Client: How does a nanobody grip a surface that mixes greasy side chains with polar and charged ones? My target is a DUF1795 domain-containing protein from an unclassified Methylophilus, possibly just one domain of it.

Target: MTPQITRLIYRYQGASVPPPYHRSFALTVDAERIHLIITSYDETLADVEQEPAADIMLQLTQWIQDYHLVAMPRQAIRPALSADTGAGIHSLMLYAGQQKIMDASTAKHTDSTTAILTGDVESFARQLTQCVEHYETYMHTP

Starting nanobody: QVQLVETGGGLVQPGGSLRLSCTASGFTFSSYLMTWYRQAPGKQRELVAVIGRDGSYTNYTDSVRGRFTISRDNTKNMVYLQMNSLKPEDTAVYYCNVLLSGSWGQGTQVTVSS

Modelled complex:
């Protein structure tokens, strides 16, 4: 028997850049669907769904481990560092049934109660988004 | 079903050492990243150390870095935590876990008397 994730929610908030180039996305994955929402600031650029491969949740579990994605404790109180808007922020939530088993982000500021997402987050995101058909089109076409 | 059994805890003086062991079963051990957590009285359980599935990747929380060493033996389905230079602040129940599991063992008590 393997430990089982039943739902993954991945979010990326892009750095502040001129509107034609700004991108953020939210990706929700379970055994029945992949749901992608892509935005540029206030504008929704994509809101699409697709059926996943039959083994998607097993594949995600393997990638989380291969890229060493781990929620590490966060030290409270680093004011003013939350004003660093020059870096994109990644966040990951994982569920096993109804239980949330991970909720972490790469945000550097310390007024968040979430854990710090560590590991090779960018490579994981690249691997994850390669299985989403419309991702490249909407993320790169102004 | 995932089963995790921690051993090796005990009472030790500050500056002393202990080696914790965890026997894992109910899953393909060599395919999973393994972790150690600890929980002191009245506190939330916290991550202490993590080791990748082939043992080449390790990481530690700052309070134990340089003092604790995580290791694994995939032929025996075992994960270990070598704890050196122990401090009263390390007093806690220690748990191993397979990453992403919602199941926990009984843990093993480590007490560092001052």
């Amino acid at each position: 028997m393997t430990p089982q994730i039943t739902r993954l929610i991945y979010r990326y908030q892009g750095a502040s850049v001129p509107p034609p180039y700004h991108r953020s996305f939210a990706l929700t994955v379970d055994a029945e669907r992949i749901h992608l929402i892509i935005t540029s600031y206030d504008e929704t650029l994509a809101d699409v769904e697709q059926e996943p491969a039959a083994d998607i949740m097993l594949q995600l579990t393997q990638w989380i481990q291969d890229y060493h994605l781990v929620a590490m404790p966060r030290q409270a109180i680093r004011p003013a560092l939350s004003a660093d808007t020059g870096a994109g922020i990644h966040s990951l939530m994982l569920y096993a049934g109804q239980q949330k088993i991970m909720d972490a982000s790469t945000a550097k500021h310390t007024d968040s109660t979430t854990a710090i997402l560590t590991g090779d987050v960018e490579s994981f995101a690249r691997q994850l988004t390669q299985c989403v058909e419309h991702y490249e089109t909407y993320m790169h076409t102004p | 079903q995932v089963q995790l059994v921690e051993t090796g805890g005990g009472l030790v003086q500050p500056g002393g050492s202990l080696r914790l062991s965890c026997t894992a079963s109910g899953f393909t051990f060599s395919s999973y990243l393994m972790t150690w957590y600890r929980q002191a009285p009245g506190k939330q359980r916290e991550l202490v150390a993590v080791i990748g599935r082939d043992g080449s990747y390790t990481n530690y929380t700052d309070s134990v870095r340089g003092r604790f060493t995580i290791s694994r033996d995939n032929t025996k389905n075992m994960v270990y935590l070598q704890m050196n230079s122990l401090k009263p602040e390390d007093t806690a129940v220690y748990y191993c876990n397979v990453l992403l599991s919602g199941s926990w063992g009984q843990g093993t008590q480590v007490t560092v008397s001052s």

Consultant: It has to cover the greasy parts without leaving buried polar groups unpartnered. The structures and binding effects here are computed judgments from a structure prediction model, not measurements. Numbering runs sequentially along each chain, with no antibody scheme. Mutations are always in the nanobody, and each mutant is compared with the parent sequence, the best design so far.

Client: What about Leu100Tyr, in CDR3? The leucine rests against the target's Ile5 and Ile101.

Consultant: It is predicted to strengthen binding greatly, and becomes the parent sequence. Tyrosine reaches the target's Ile64, Leu94 and Met102 and hydrogen-bonds to the backbone of Leu69 and Ala71. Its ring probably fills hydrophobic space while its hydroxyl finds polar partners.

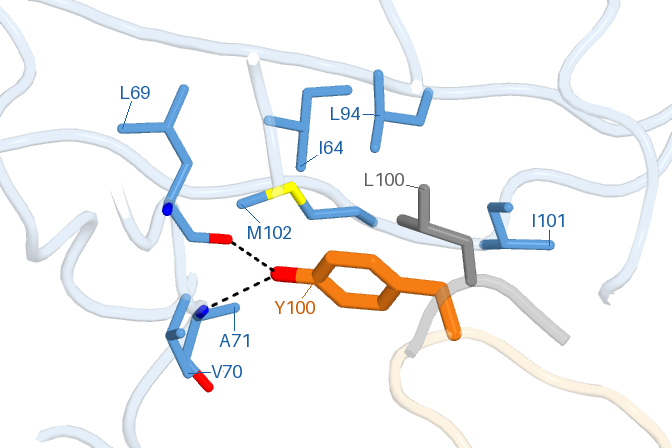
Leu100Tyr, with the old side chain gray, the new one orange and target residues, including Ile64, Leu69, Ala71 and Met102, blue. In every panel, a dashed line is a polar contact in that particular model; some don't hold up in repeat predictions, and the text doesn't count them.

Client: And Tyr32Trp with Leu33Thr, in CDR1? Tyr32 touches the target's Thr2 and Gln65; Leu33 touches His68 and Gln65, making a backbone hydrogen bond to the latter.

Consultant: The pair is predicted to be helpful and is carried forward. Trp32 adds the target's Pro3 and Thr61, while Thr33 keeps only the backbone bond. The broader ring may explain the gain, though this mutant cannot separate the two mutations.

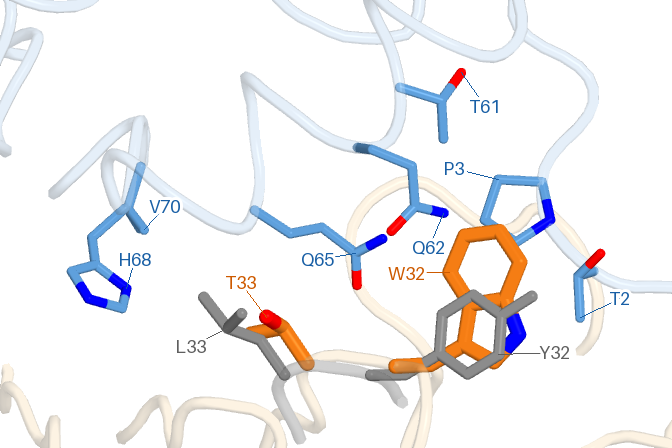
Tyr32Trp and Leu33Thr near the target's Thr2, Pro3, Thr61 and Gln65.

Client: In CDR2, Arg53 forms a salt bridge with the target's Asp66, and Tyr57 leans on its His68. What do Arg53His and Tyr57Asn do?

Consultant: They are predicted to weaken binding sharply, so the parent sequence stays. Asn57 still touches the target's His68 and adds a hydrogen bond, but His53, shorter and mostly uncharged, has no stable partner. Losing the salt bridge is a plausible contributor.

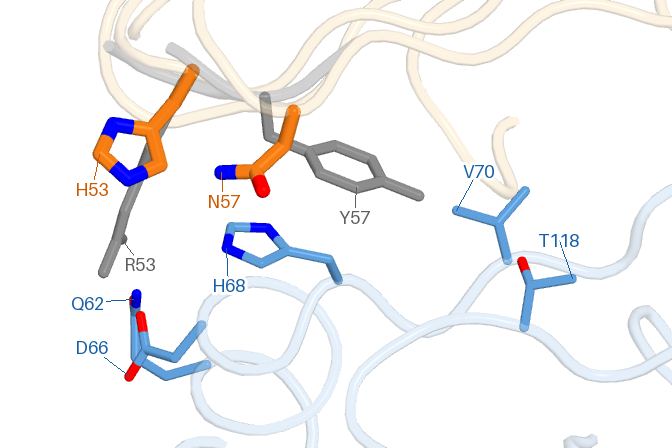
Arg53His and Tyr57Asn near the target's Asp66 and His68.

Client: What about Trp32Asn? The tryptophan covers the target's Thr2, Pro3, Thr61 and Gln65.

Consultant: That is predicted to be very harmful. Asparagine only grazes the target's Met1 and Gln65, presumably because a small amide cannot replace so broad a surface.

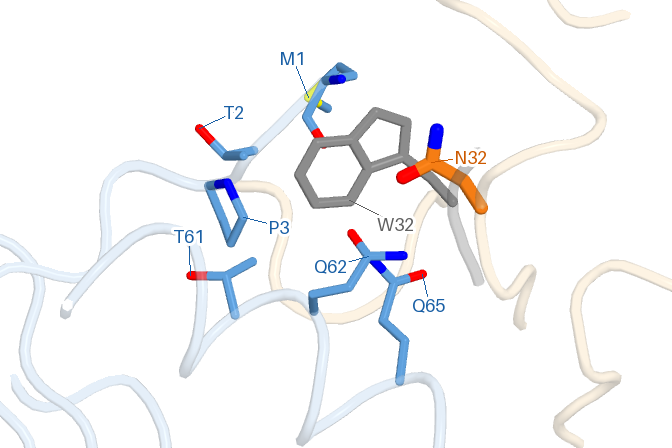
Trp32Asn beside the target's Thr2, Pro3, Thr61 and Gln65.

Client: And Leu99Phe with Tyr100Leu, in CDR3? Leu99 just brushes the target's Pro3, Leu69 and Val70. Tyr100 contacts its Ile64, Leu94 and Met102 and bonds to the backbone of Leu69 and Ala71.

Consultant: Binding is predicted to strengthen, making this the parent sequence. Phe99 meets the target's Ile64, Gln65, Val70 and Met102, while Leu100 covers Pro3, Ile5, Leu94 and Ile101. The ring at 99 seems to take over part of the tyrosine's job, and wider hydrophobic coverage may outweigh the lost hydrogen bonds.

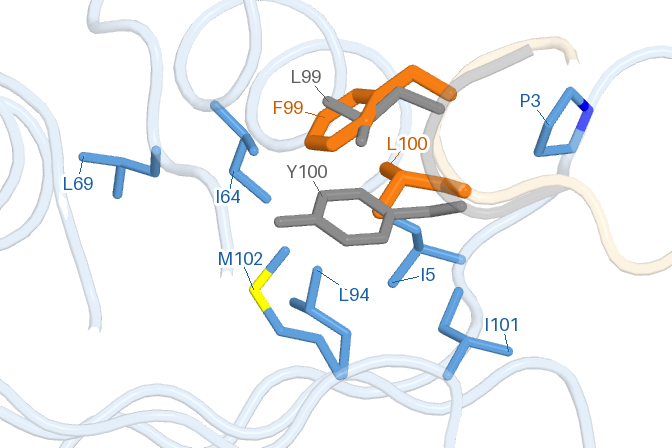
Leu99Phe and Tyr100Leu among the target's Pro3, Ile5, Ile64, Leu94 and Met102.

Client: What about Gly52Asp with Asp54Ser? Neither old CDR2 residue keeps contact with the target.

Consultant: They are predicted to be harmless but bring no gain, so neither is kept. Asp52 touches and hydrogen-bonds to the target's His68, while Ser54 stays unengaged. The new bond may only repay the cost of pulling those groups out of water.

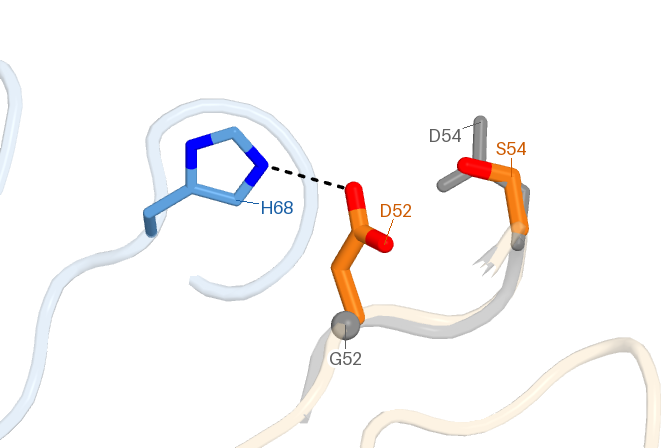
Gly52Asp and Asp54Ser with the target's His68.

Client: And Trp32Phe with Arg53Pro? Trp32 lies across the target's Thr2, Pro3, Thr61 and Gln65, and Arg53 pairs with its Asp66.

Consultant: These are predicted to weaken binding severely. The nanobody cannot be placed reliably, so contacts are unknown. A smaller ring, a missing charge or proline's backbone constraint could each contribute.

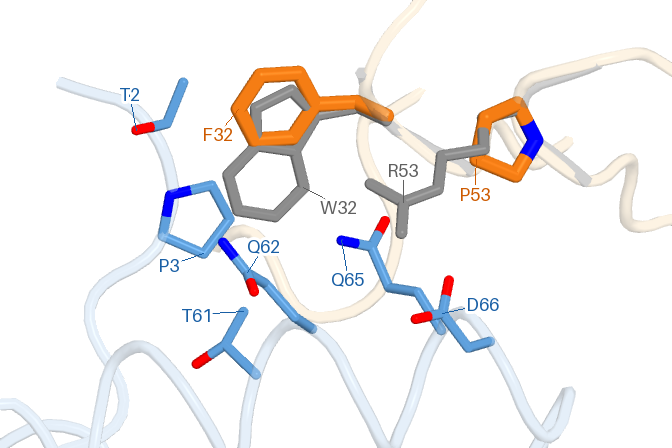
Trp32Phe and Arg53Pro, laid onto the parent sequence's pose, near the target's Pro3, Gln65 and Asp66.

Client: How about Phe99Arg with Leu100Met? The old pair covers the target's hydrophobic patch, including Ile5, Ile64, Val70, Leu94 and Met102.

Consultant: The combination is predicted to be very harmful, and its binding position is too uncertain to read contacts from. Burying arginine's charge among greasy residues is a likely problem, although methionine's share is unknown.

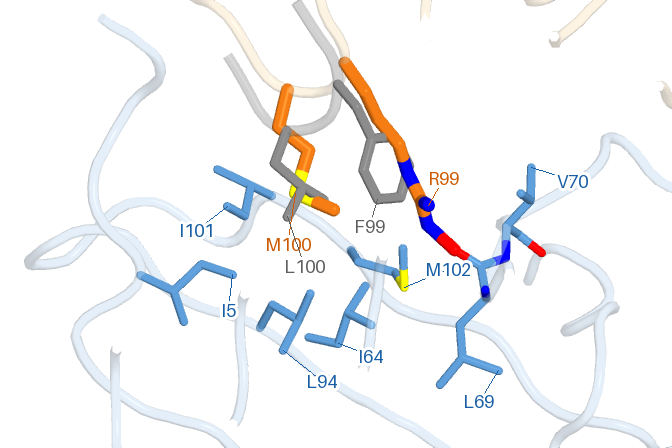
Phe99Arg and Leu100Met with the target's Ile5, Ile64, Val70 and Met102.

Client: And Ser31Asn, in CDR1? The serine only skims the target's Gln65.

Consultant: Predicted binding is essentially unchanged, and the parent sequence stays. Asn31 makes a backbone hydrogen bond to the target's Gln65, probably too peripheral to matter.

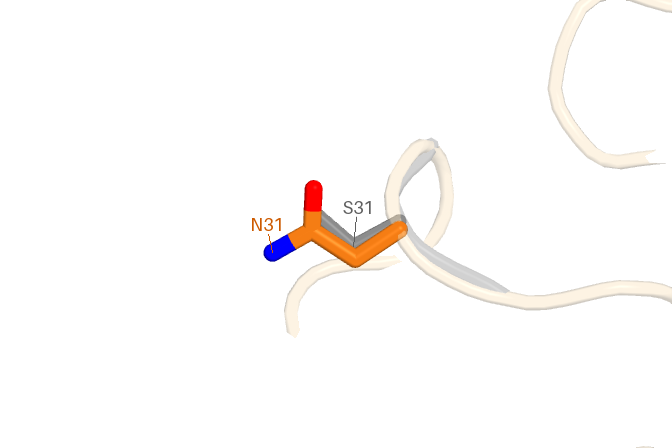
Ser31Asn, with no target residue close enough to draw.

Client: What about Trp32Tyr, replacing the ring that spans the target's Thr2, Pro3, Thr61 and Gln65?

Consultant: It is predicted to weaken binding. Tyrosine holds only the target's Thr2, which the nanobody's Val2 now loses. This isolates position 32 and suggests that tryptophan's size matters beyond being aromatic.

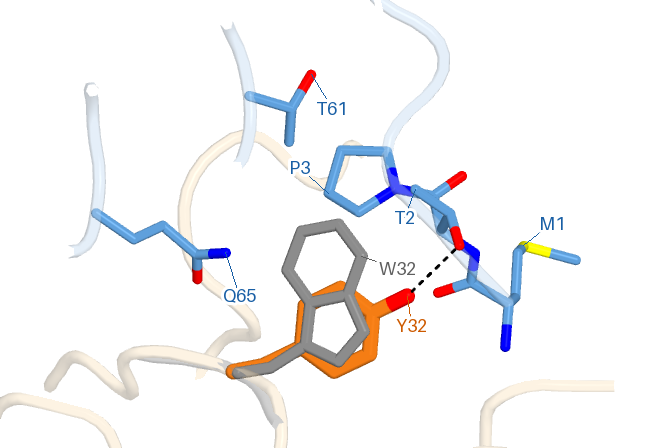
Trp32Tyr near the target's Thr2, Pro3, Thr61 and Gln65.

Client: And Val98Lys with Phe99Tyr, in CDR3? Val98 touches the target's Pro3, and Phe99 its Ile64, Gln65, Val70 and Met102.

Consultant: Together they are predicted to be harmful. Lys98 has no lasting contact. Tyr99 hydrogen-bonds to the backbone of the target's Leu69 but retains only Val70 from the old set. The added polarity may disrupt hydrophobic packing, with either mutation possibly responsible.

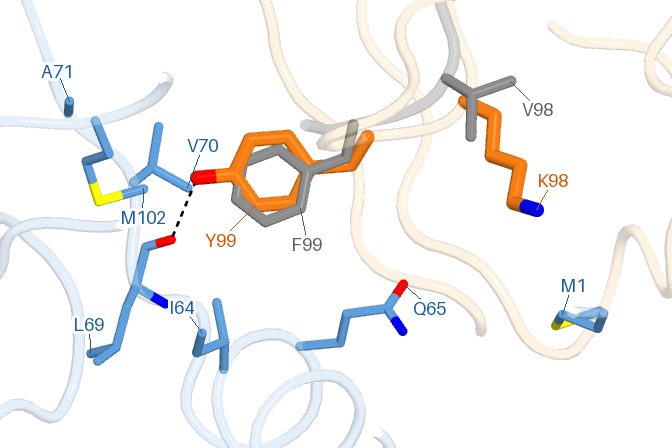
Val98Lys and Phe99Tyr near the target's Ile64, Leu69, Val70 and Met102.

Client: What of Trp32Ala with Val98Ile? Both old residues touch the target's Pro3, and Trp32 also its Thr2, Thr61 and Gln65.

Consultant: Binding is predicted to weaken greatly. Ala32 loses contact, and Ile98 meets the target's Met1 instead of Pro3. Removing the ring fits the other losses at 32, but isoleucine's effect is not isolated.

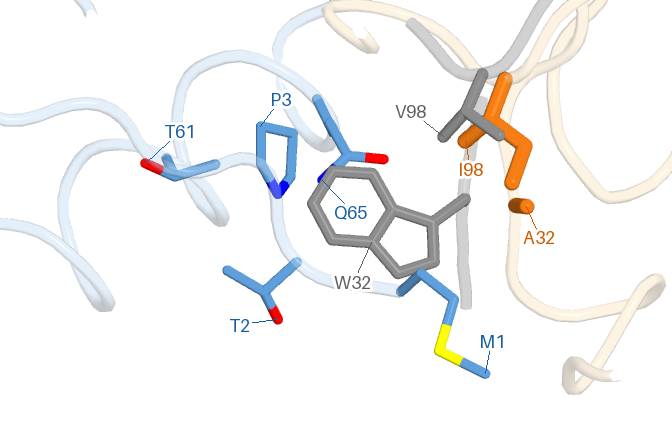
Trp32Ala and Val98Ile near the target's Met1, Pro3 and Gln65.

Client: And Asn59Gln with Leu100Phe? Asn59, in CDR2, touches the target's Met72; Leu100 sits among its Pro3, Ile5, Leu94 and Ile101.

Consultant: They are predicted to do substantial harm. Gln59 keeps the target's Met72, but Phe100 touches only Thr2 and Pro3. Tyrosine suits position 100 beside Leu99, so the difficulty may be fitting a second ring beside Phe99, though glutamine could contribute.

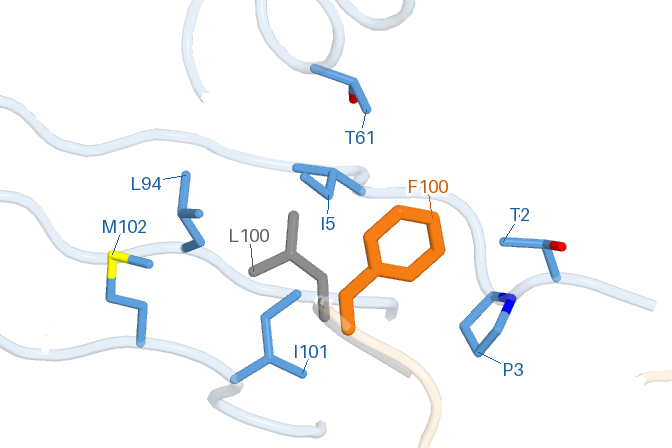
Leu100Phe near the target's Thr2, Pro3, Ile5 and Leu94.

Client: What if those same residues, with the same contacts, undergo Asn59Asp and Leu100Glu?

Consultant: That is predicted to weaken binding drastically. Asp59 still meets the target's Met72, while Glu100 touches only Met102. The nanobody's Phe99 trades the target's Val70 and Met102 for Pro3 and Ile5. A carboxylate probably suits this greasy patch poorly, though both mutations add charge.

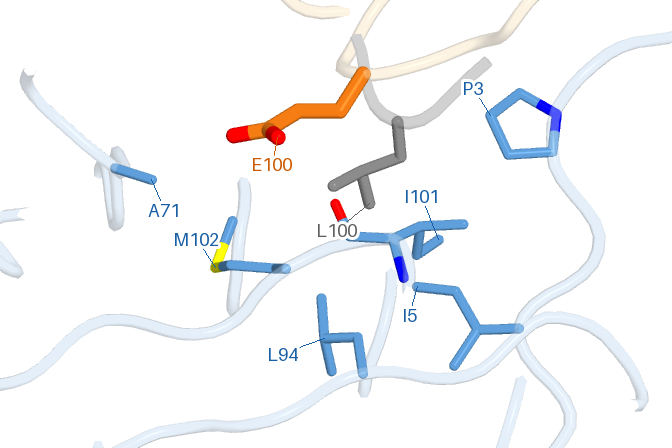
Leu100Glu among the target's Ile5, Leu94, Ile101 and Met102.

Client: How about Phe27Glu with Arg53Tyr? Phe27, in CDR1, touches the target's Thr2, and Arg53 bridges to its Asp66.

Consultant: The pair is predicted to be harmful. Glu27 disengages, while Tyr53 touches the target's Gln65 and hydrogen-bonds to Asp66. A neutral bond may not replace the salt bridge, and the lost ring at 27 could also matter.

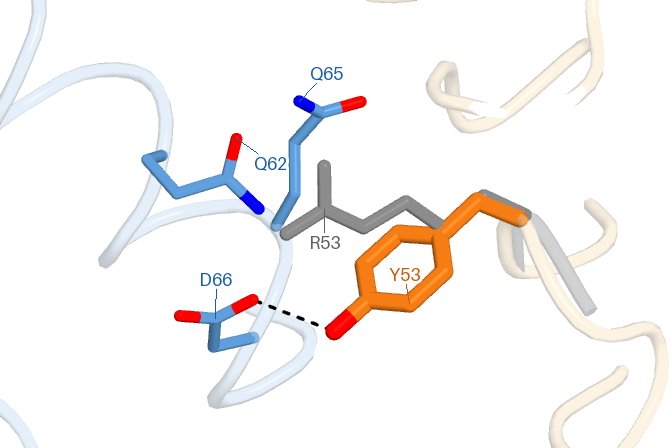
Arg53Tyr near the target's Gln62, Gln65 and Asp66.

Client: And Trp32Tyr with Tyr57Ser? Trp32 covers the target's Thr2, Pro3, Thr61 and Gln65, and Tyr57 its His68.

Consultant: Here binding is predicted to weaken markedly. Tyr32 makes only glancing contact with the target's Met1, Thr2 and Gln65, while Ser57 still reaches His68. The loss exceeds that of Trp32Tyr alone, suggesting that the ring at 57 contributes too.

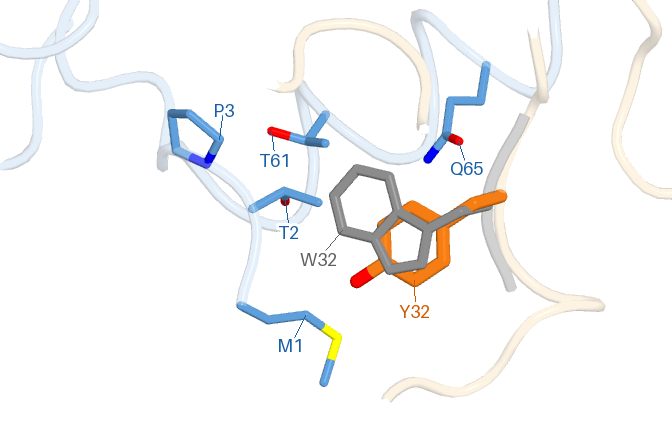
Trp32Tyr beside the target's Met1, Thr2 and Gln65.

Client: What about Arg53Lys with Ser101Val? Arg53 pairs with the target's Asp66, and Ser101, in CDR3, touches its Pro3.

Consultant: They are predicted to be neutral, and are not carried forward. Lys53 preserves the salt bridge and touches the target's Gln65, while Val101 contacts Met1. A long, positive side chain of either kind appears adequate at 53.

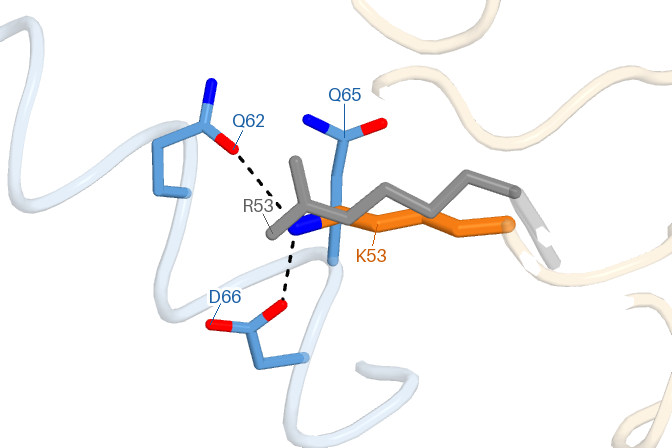
Arg53Lys near the target's Gln62, Gln65 and Asp66.

Client: And Phe27Thr with Tyr57Trp? Phe27 lies against the target's Thr2, and Tyr57 against its His68.

Consultant: This mutant is predicted to weaken binding. Trp57 keeps the target's His68, hydrogen-bonds to it and adds Val70, but Thr27 loses contact. Both mutants lacking Phe27 fare worse, hinting that its ring matters, though neither isolates it.

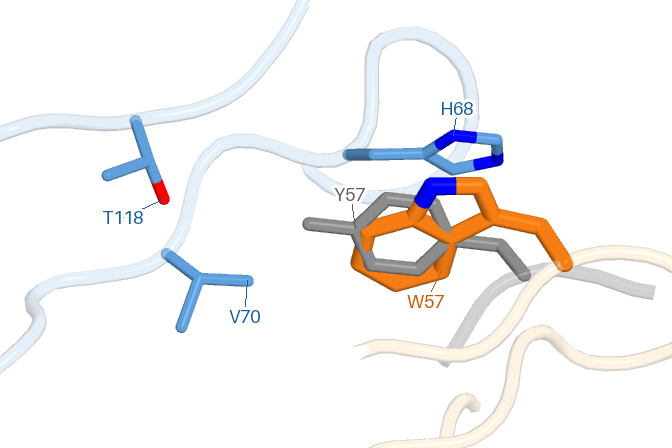
Tyr57Trp near the target's His68, Val70 and Thr118.

Client: Which design is best overall?

Consultant: The one carrying Tyr32Trp, Leu33Thr and Leu99Phe, with position 100 back at leucine. It is predicted to bind much more strongly than the starting nanobody, with a confidently modelled interface.

Final nanobody: QVQLVETGGGLVQPGGSLRLSCTASGFTFSSWTMTWYRQAPGKQRELVAVIGRDGSYTNYTDSVRGRFTISRDNTKNMVYLQMNSLKPEDTAVYYCNVFLSGSWGQGTQVTVSS

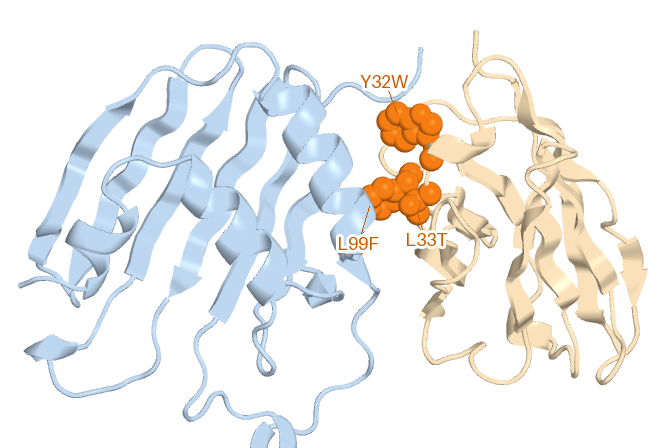
The final complex, with the target pale blue, the nanobody pale orange and side chains that differ from the start as orange spheres.

Client: So what does this target want from a binder?

Consultant: The predictions favor a hydrophobic core in CDR3: the nanobody's Phe99 against the target's Ile64, Val70 and Met102, and Leu100 against Pro3, Ile5, Leu94 and Ile101. These positions are best chosen together. They also favor tryptophan at 32, spanning the target's Thr2, Pro3, Thr61 and Gln65, and arginine or lysine at 53, facing Asp66. With less certainty, they support aromatic rings at 27 and 57, against the target's Thr2 and His68.

The predictions argue against shrinking residue 32, putting charges at 98 to 100, pairing phenylalanines at 99 and 100, or dropping the positive charge at 53, although only the first is tested alone. Extra hydrogen bonds at the rim bring no predicted gain, so covering the hydrophobic surface comes first.